The target was an aldo/keto reductase from Clostridiaceae.

Target sequence: MDRVKLNENFELSRIVQGMWRANKWNKSPKEVLKFMQECIELGITSFDTADIYMTEELQGNAMNLKKSLRYNIEIITKCGIKLPGRLVDCKVHHYDSSKDHIKFSIESSLKRLQTDYVDLLLIHRPDYLMNPEEMAEAFNELHNEGKVLNFGVSNFTPSQVDMLKTYLDFPIVTNQVEISPVRLEPFIDGTLDNCLKNKMTPMAWSPLAGGKIFNVEDERGRRLMTTLNKRKE

Starting binder sequence: DIEFILEVDKLLKKLLDAIDNDDTEEFKKEIKKLVEIVKEEEPDDEEPSHESMEFFFSAFENMSRNGQKLFLSID

Predicted complex (target, then binder):
């Protein structure tokens, strides 16, 4: 399986394994470690998580069982979503890309992941009140401290990418967006064209059915999980 | 649950390998497997068709040929 180059000296596996579901697997760190090793044997070396998935600590505990694994994988995490009852004390679901929040979130993620650095940080959702100068300051400090090697965004519009780019001395290497057989808007709304313009590599999330296939809280996702479990057993 | 995820990973790897090798028959074979999985879970009107699946993964190949590679972040 070919690898994809996103920047000088930065590449990912073409399939990126999402870790969102790890919180619901009910598996030990040893079992998660075995899963990650099996992904690597398939050529899947890149693992996509986020602070609000509440899975970083489990991944960190798994990687701590075999510390050499860290050098064989790429870790992608995300920050910028605040949900009541998770990680931070807030009243409503909102987005925060302030310098202080970005730095706090990543330093906390590094502790949970039990690693000194992540290969890629994504801003999970655009904060419509974002200050790109503050974001750029946070990114520069995290990079200079060796805590984040590369930066990207997720679910940003073309104008939001172009705005942020003007404050950065380094590339935004990716925009992670919803693209699937039932979600084709990024092909026609300028999102993928913007990736070509900026020489960014797009990353599709939920490519199998716009997230519904694996959403256990959704009735359709619940039916799918039940049928797939029956076929395995 | 983990074992199902690995089966999906293996299927997607085969699909991407078929794309990289210009193996149209294998590509269509793996697409049929994906549609079959979705149809069993979603017998209602919201399932992707063979045509939409082929379009999506053909667009993935086309972007790769234009130097822009589409990554798959599996949920």
């Amino acid at each position: 399986m070919d690898r994809v180059k996103l920047n000088e000296n930065f590449e990912l596996s073409r399939i990126v394994q999402g870790m969102w579901r790890a919180n619901k697997w009910n598996k030990s760190p040893k079992e998660v470690l075995k899963f990650m090793q099996e992904c690597i044997e398939l050529g899947i070396t890149s693992f996509d998580t986020a602070d609000i998935y509440m899975t970083e600590e489990l991944q960190g505990n798994a990687m701590n069982l075999k510390k050499s694994l860290r050098y064989n994988i790429e870790i992608i995490t995300k920050c910028g979503i605040k949900l009541p009852g998770r990680l931070v004390d807030c009243k409503v679901h909102h987005y925060d890309s302030s310098k202080d929040h970005i730095k706090f979130s990543i330093e906390s993620s590094l502790k949970r992941l039990q690693t000194d650095y992540v290969d890629l940080l994504l801003i999970h959702r655009p904060d419509y009140l974002m200050n790109p100068e503050e974001m750029a300051e946070a990114f520069n400090e995290l990079h200079n401290e060796g805590k984040v090697l590369n930066f990207g965004v997720s679910n940003f519009t073309p104008s939001q990418v172009d705005m942020l780019k003007t404050y950065l001395d380094f590339p935004i290497v990716t925009n992670q967006v919803e693209i699937s057989p039932v979600r084709l808007e990024p092909f026609i709304d300028g999102t993928l064209d913007n990736c070509l313009k900026n020489k960014m590599t797009p990353m599709a999330w939920s490519p199998l059915a716009g997230g519904k296939i694996f959403n256990v809280e959704d009735e359709r996702g619940r039916r799918l999980m039940t049928t797939l479990n029956k076929r395995k057993e | 649950d983990i074992e199902f995820i690995l089966e999906v990973d293996k299927l997607l790897k085969k699909l991407l390998d078929a794309i990289d090798n210009d193996d149209t028959e294998e590509f269509k074979k793996e697409i049929k497997k994906l549609v079959e999985i979705v149809k069993e879970e979603e017998p209602d009107d919201e399932e992707p068709s063979h045509e939409s699946m082929e379009f999506f993964f053909s667009a993935f190949e086309n972007m790769s040929r234009n130097g822009q590679k589409l990554f798959l972040s599996i949920d």

All structures and shifts in binding described here were computed, and none was checked by experiment.

## Candidate 1: D1→Y

D1→Y, at the binder's N-terminus, came out behind the starting design in the prediction. The aspartate had only grazed target W25. The tyrosine variant could not be placed reliably on the target, so its contacts offered no explanation. The starting design remained the incumbent.

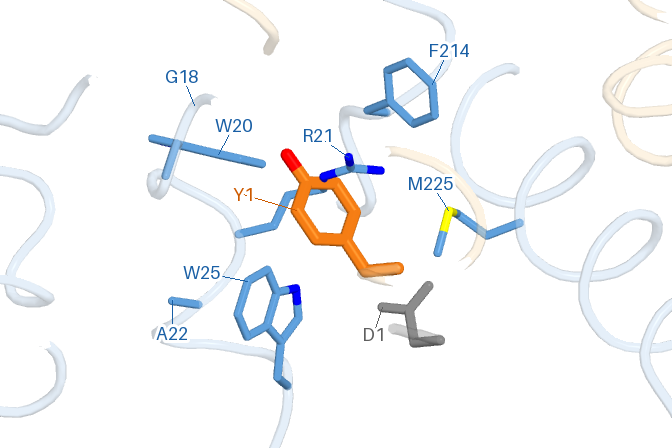
D1→Y laid onto the earlier pose near target W20, R21 and W25, with the old side chain gray, the new one orange and target residues blue. In every panel, a dashed line is a polar contact in that particular model; some don't hold up in repeat predictions, and the text doesn't count them.

## Candidate 2: K10→R + E42→R + F71→I

With K10→R + E42→R + F71→I, the binder came out far ahead in the prediction. In helix 1, R10 kept the lysine's contact with target L42 and added a salt bridge to target E38. Loop position 42, previously without a stable partner, now put a positive charge near target R21, normally an unfavorable pairing.

On the binder's strand, I71 gave up contact with target S13 and R14. It stayed against the mostly nonpolar patch of target V4, L6, L12, V16, T201 and M203 and kept its backbone hydrogen bonds. The salt bridge or isoleucine's preference for strands may have helped, but neither was tested alone. All three mutations were carried forward.

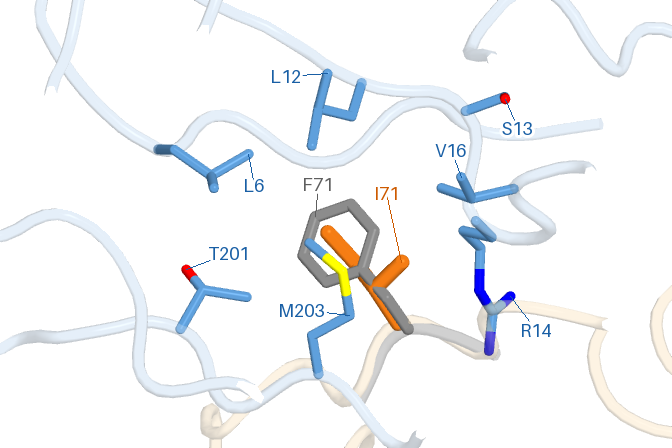
F71→I among target L6, L12, V16, T201 and M203.

## Candidate 3: P48→I

The loop mutation P48→I came out ahead of the incumbent in the prediction and was kept. Proline had rested against target P181, whereas isoleucine lay against neighboring V182. A larger hydrophobic side chain on a less constrained backbone may have fitted this nonpolar stretch better.

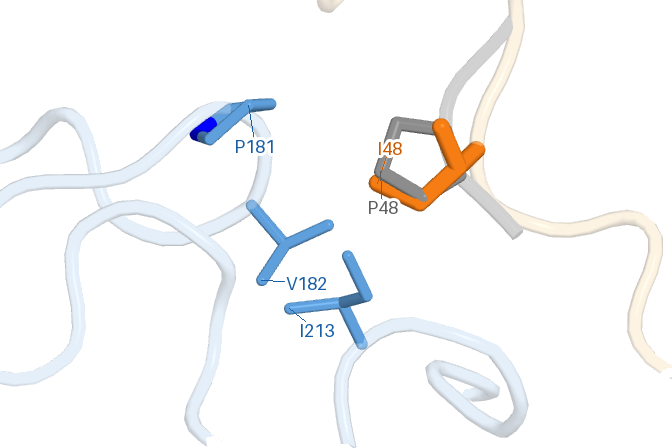
P48→I beside target P181, V182 and I213.

## Candidate 4: I74→V

In the prediction, I74→V came out ahead, giving a new incumbent. This strand residue retained its backbone hydrogen bonds to target V16 and G18 and its contact with I15, while trading target P207 for Q17. Binder D75 gained a backbone hydrogen bond to Q17 as well. Farther away, binder I48 shifted from target V182 to P181, which binder M53 left. Being one carbon smaller, valine perhaps let the end of the strand settle more comfortably.

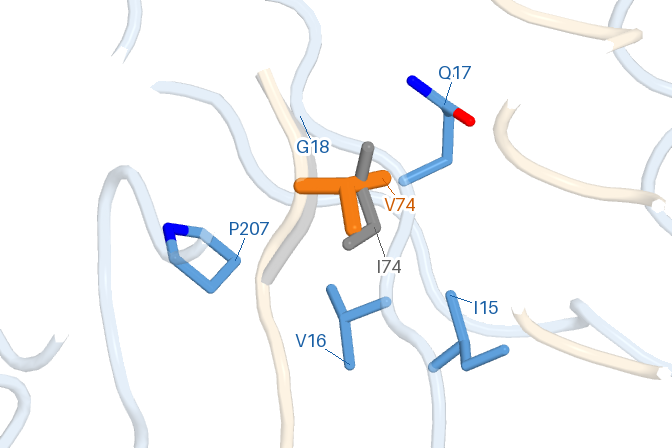
I74→V with target I15, V16, Q17, G18 and P207.

## Candidate 5: S49→V

S49→V came out far behind in the prediction and was dropped. The loop serine had no lasting contact, while valine reached target I213 and F214. Other contacts appeared too, including a salt bridge from binder K69 to target D2. However, binder R42 lost its hydrogen bond to the backbone of target L208, and binder E47 and I48 left target V182 and P181. The new hydrophobic contact seemed to pull the loop out of a better arrangement.

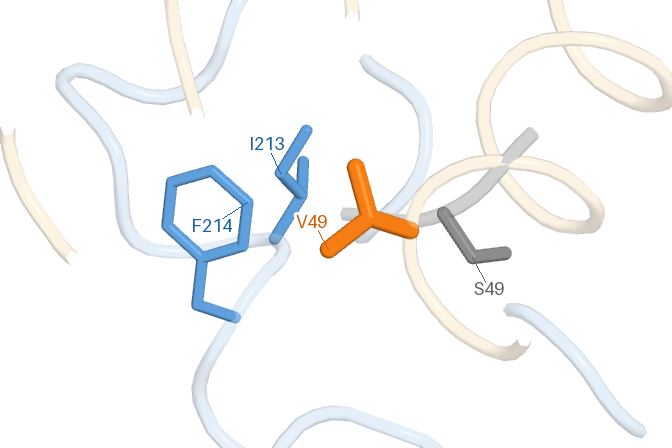
S49→V next to target I213 and F214.

## Candidate 6: D9→A

The helix 1 mutation D9→A came out behind in the prediction, so the incumbent stood. Aspartate had packed against target I44, but the shorter alanine merely brushed target I15, L42 and I44. Binder K13, R42 and I48 also lost contacts, although M53 regained target P181. Alanine generally favors helices, but here the lost reach may have mattered more.

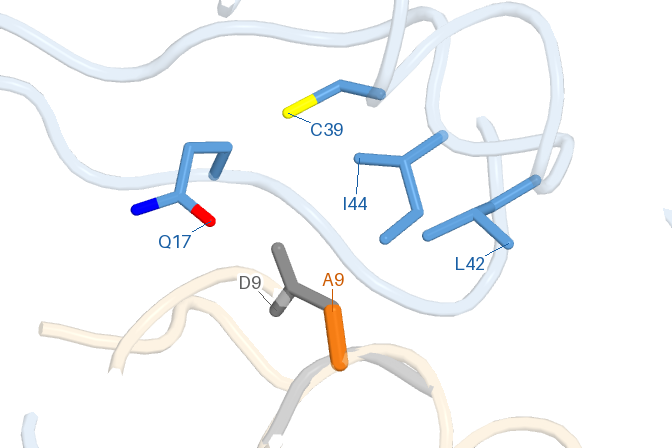
D9→A near target Q17, C39, L42 and I44.

## Candidate 7: L72→E

The candidate carrying L72→E came out far behind in the prediction and was discarded. Leucine had sat in the binder's strand, pairing its backbone with target R14 and V16 and laying its side chain on P207. No dependable pose emerged for the glutamate variant. The cost of putting a charge into a nonpolar site was a plausible cause.

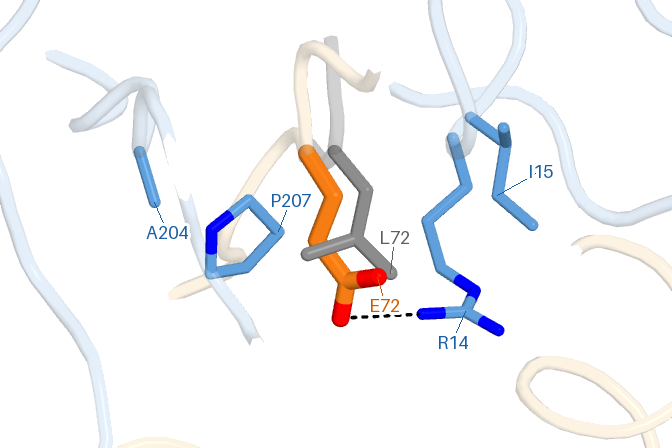
L72→E with target R14, I15, A204 and P207.

## Candidate 8: I5→Y + L6→F + K13→M

Together, the helix 1 mutations I5→Y + L6→F + K13→M came out level with the incumbent in the prediction. Y5 kept target W25, left F35 and hydrogen-bonded to R21. F6 added target L42, and M13 added target I15 and I44. Meanwhile, binder F60 and S64 lost their hold on target R14. Gains and losses may have cancelled, and none of the mutations was kept.

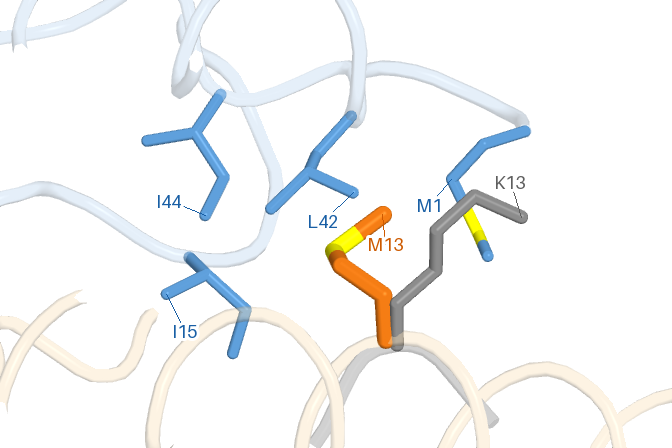
K13→M among target M1, I15, L42 and I44.

## Candidate 9: S64→I

S64→I, in helix 3, came out ahead in the prediction and joined the incumbent. Serine had hydrogen-bonded to target R14, whereas isoleucine packed against both R14 and M1. Methionine and the aliphatic stem of arginine offer nonpolar surface, which probably suited the larger side chain. Helix 1 adjusted too: binder V8 and L12 met target L208 and I15, and the salt bridge from binder R10 to target E38 reappeared, although binder K13 lost its packing.

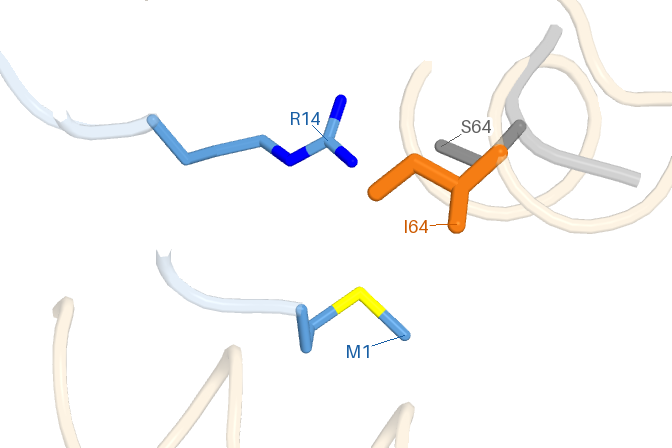
S64→I against target M1 and R14.

## Candidate 10: D44→I + I48→R + S73→V

The combination D44→I + I48→R + S73→V came out far behind in the prediction and was rejected. In the binder's loop, I44 found target F214, where aspartate had no regular partner, but R48 lost the isoleucine's contacts with target P181 and A209. On the strand, V73 kept its backbone pairing with target A204 but replaced serine's hydrogen bond to target D48 with nonpolar contact. Depriving that carboxylate of a partner could have been costly, as could disturbing the loop.

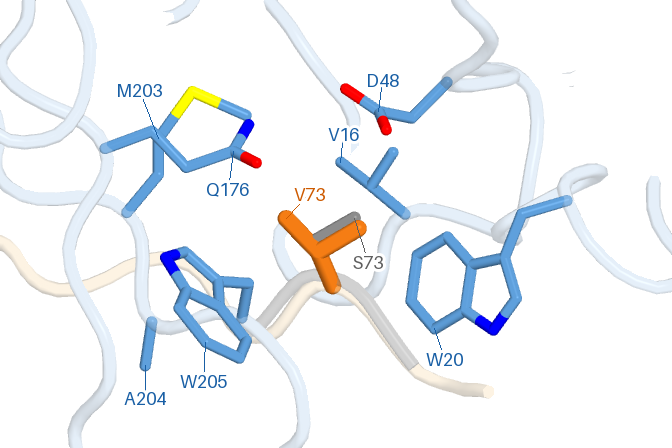
S73→V near target V16, D48, M203 and A204.

## Candidate 11: L70→I

The prediction was essentially unchanged by L70→I, and leucine stayed. Just before the binder's strand, both residues made a backbone hydrogen bond to target R14. Isoleucine lost the contact with target P202, and binder E47 lost its salt bridge to target K212, suggesting that neither interaction was decisive.

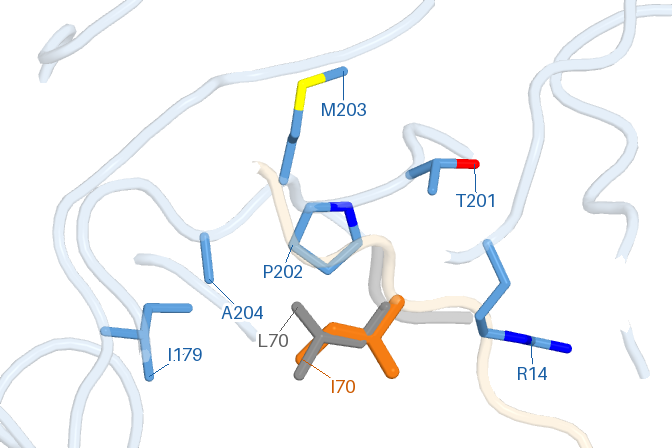
L70→I with target R14, I179 and P202.

## Candidate 12: R42→E + D44→I + S73→V

R42→E + D44→I + S73→V came out far behind the incumbent in the prediction and was not retained. Binder R42 had hydrogen-bonded to the backbone of target L208 and A209, and glutamate formed a salt bridge with target R21 instead. Binder I44 found no steady partner, V73 again lacked the hydrogen bond to target D48, and binder E47 and I48 slipped off target V182 and P181. The two mutations shared with candidate 10 fell under suspicion, S73→V especially on chemical grounds, but neither was isolated.

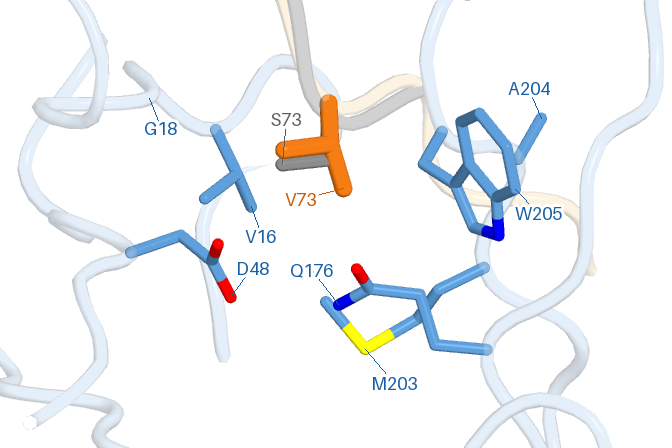
S73→V beside target V16, D48, Q176 and W205.

## Candidate 13: D75→N

At the binder's C-terminus, D75→N came out about even in the prediction and was not adopted. Aspartate had touched and hydrogen-bonded to target S206. Asparagine leaned on target W20 instead, while binder R42 gained contact with target G210. The side chain's negative charge therefore seemed dispensable.

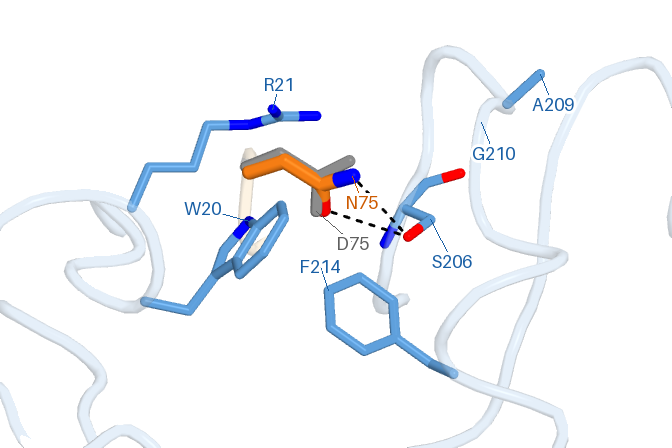
D75→N near target W20, S206 and G210.

## Candidate 14: L6→Y

L6→Y came out neither ahead nor behind in the prediction, leaving the incumbent in place. This helix 1 position kept target E38 and exchanged F35 for L42. Binder K13 also reached target L42, but binder R10 lost its salt bridge to E38. As in candidate 8, an aromatic ring here brought no evident benefit.

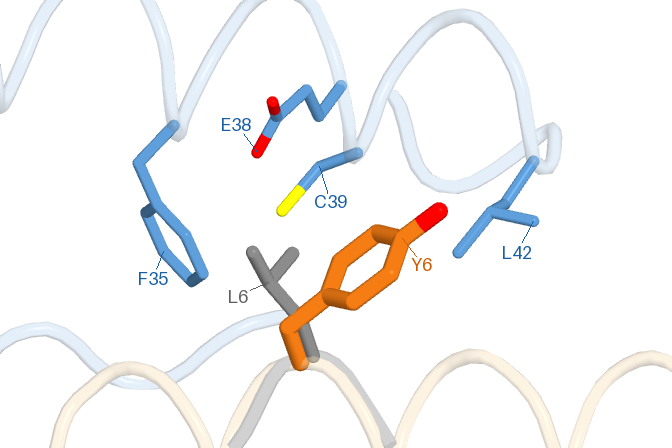
L6→Y facing target F35, E38, C39 and L42.

## Candidate 15: E47→Q + Q68→R + L70→M

The loop mutations E47→Q + Q68→R + L70→M roughly tied with the incumbent in the prediction and were left out. Q47 stayed on target V182 and replaced the salt bridge to K212 with a hydrogen bond. R68 packed against target L196, which glutamine had only skimmed. M70 kept its backbone bond to target R14 and moved from P202 to F187, while binder K69 left target T201. These looked like exchanges of comparable contacts.

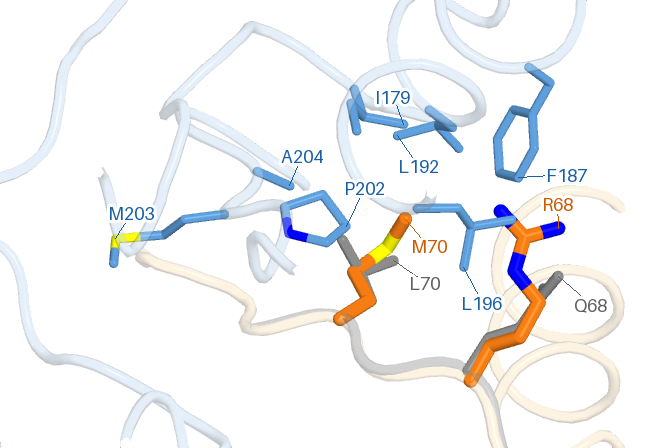
L70→M and Q68→R with target F187, L192, L196 and P202.

## The resulting design

The best design overall was candidate 9, which carried K10→R + E42→R + P48→I + S64→I + F71→I + I74→V. It came out far ahead of the start in the prediction, with a confidently modelled interface.

Final binder sequence: DIEFILEVDRLLKKLLDAIDNDDTEEFKKEIKKLVEIVKEERPDDEEISHESMEFFFSAFENMIRNGQKLILSVD

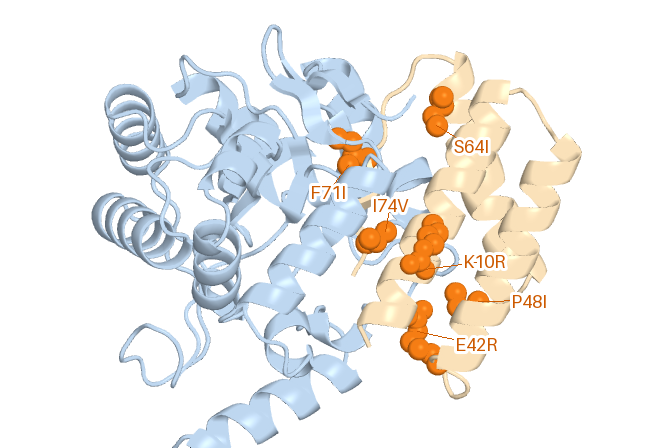
The whole final complex, with the target pale blue, the binder pale orange and side chains that differ from the start as orange spheres.

## What the predictions favored

The predictions favored a binder strand at positions 71 to 74, paired through its backbone with target R14, V16 and G18 on one side and P202 and A204 on the other. The preferred strand had hydrophobic I71 and L72, valine rather than isoleucine at 74, and a small polar S73 that hydrogen-bonded to target D48.

Around the strand, binder I2, I5 and L6 covered the target's W25 and F35 surface, and binder F56 lay against target I179, P181 and P207, though I2 and F56 were never varied. Isoleucine was favored at 48, by target P181, and at 64, by target M1 and R14. Arginines at 10 and 42, which arrived together with I71, reached target E38 and the backbone of target L208 and A209, respectively.

The predictions argued against glutamate at 72, valine at 49, alanine at 9, tyrosine at 1, and combinations containing D44→I + S73→V. Added hydrophobic contact was not enough for better predicted binding when the binder's loop lost its contacts with target P181, V182 and L208.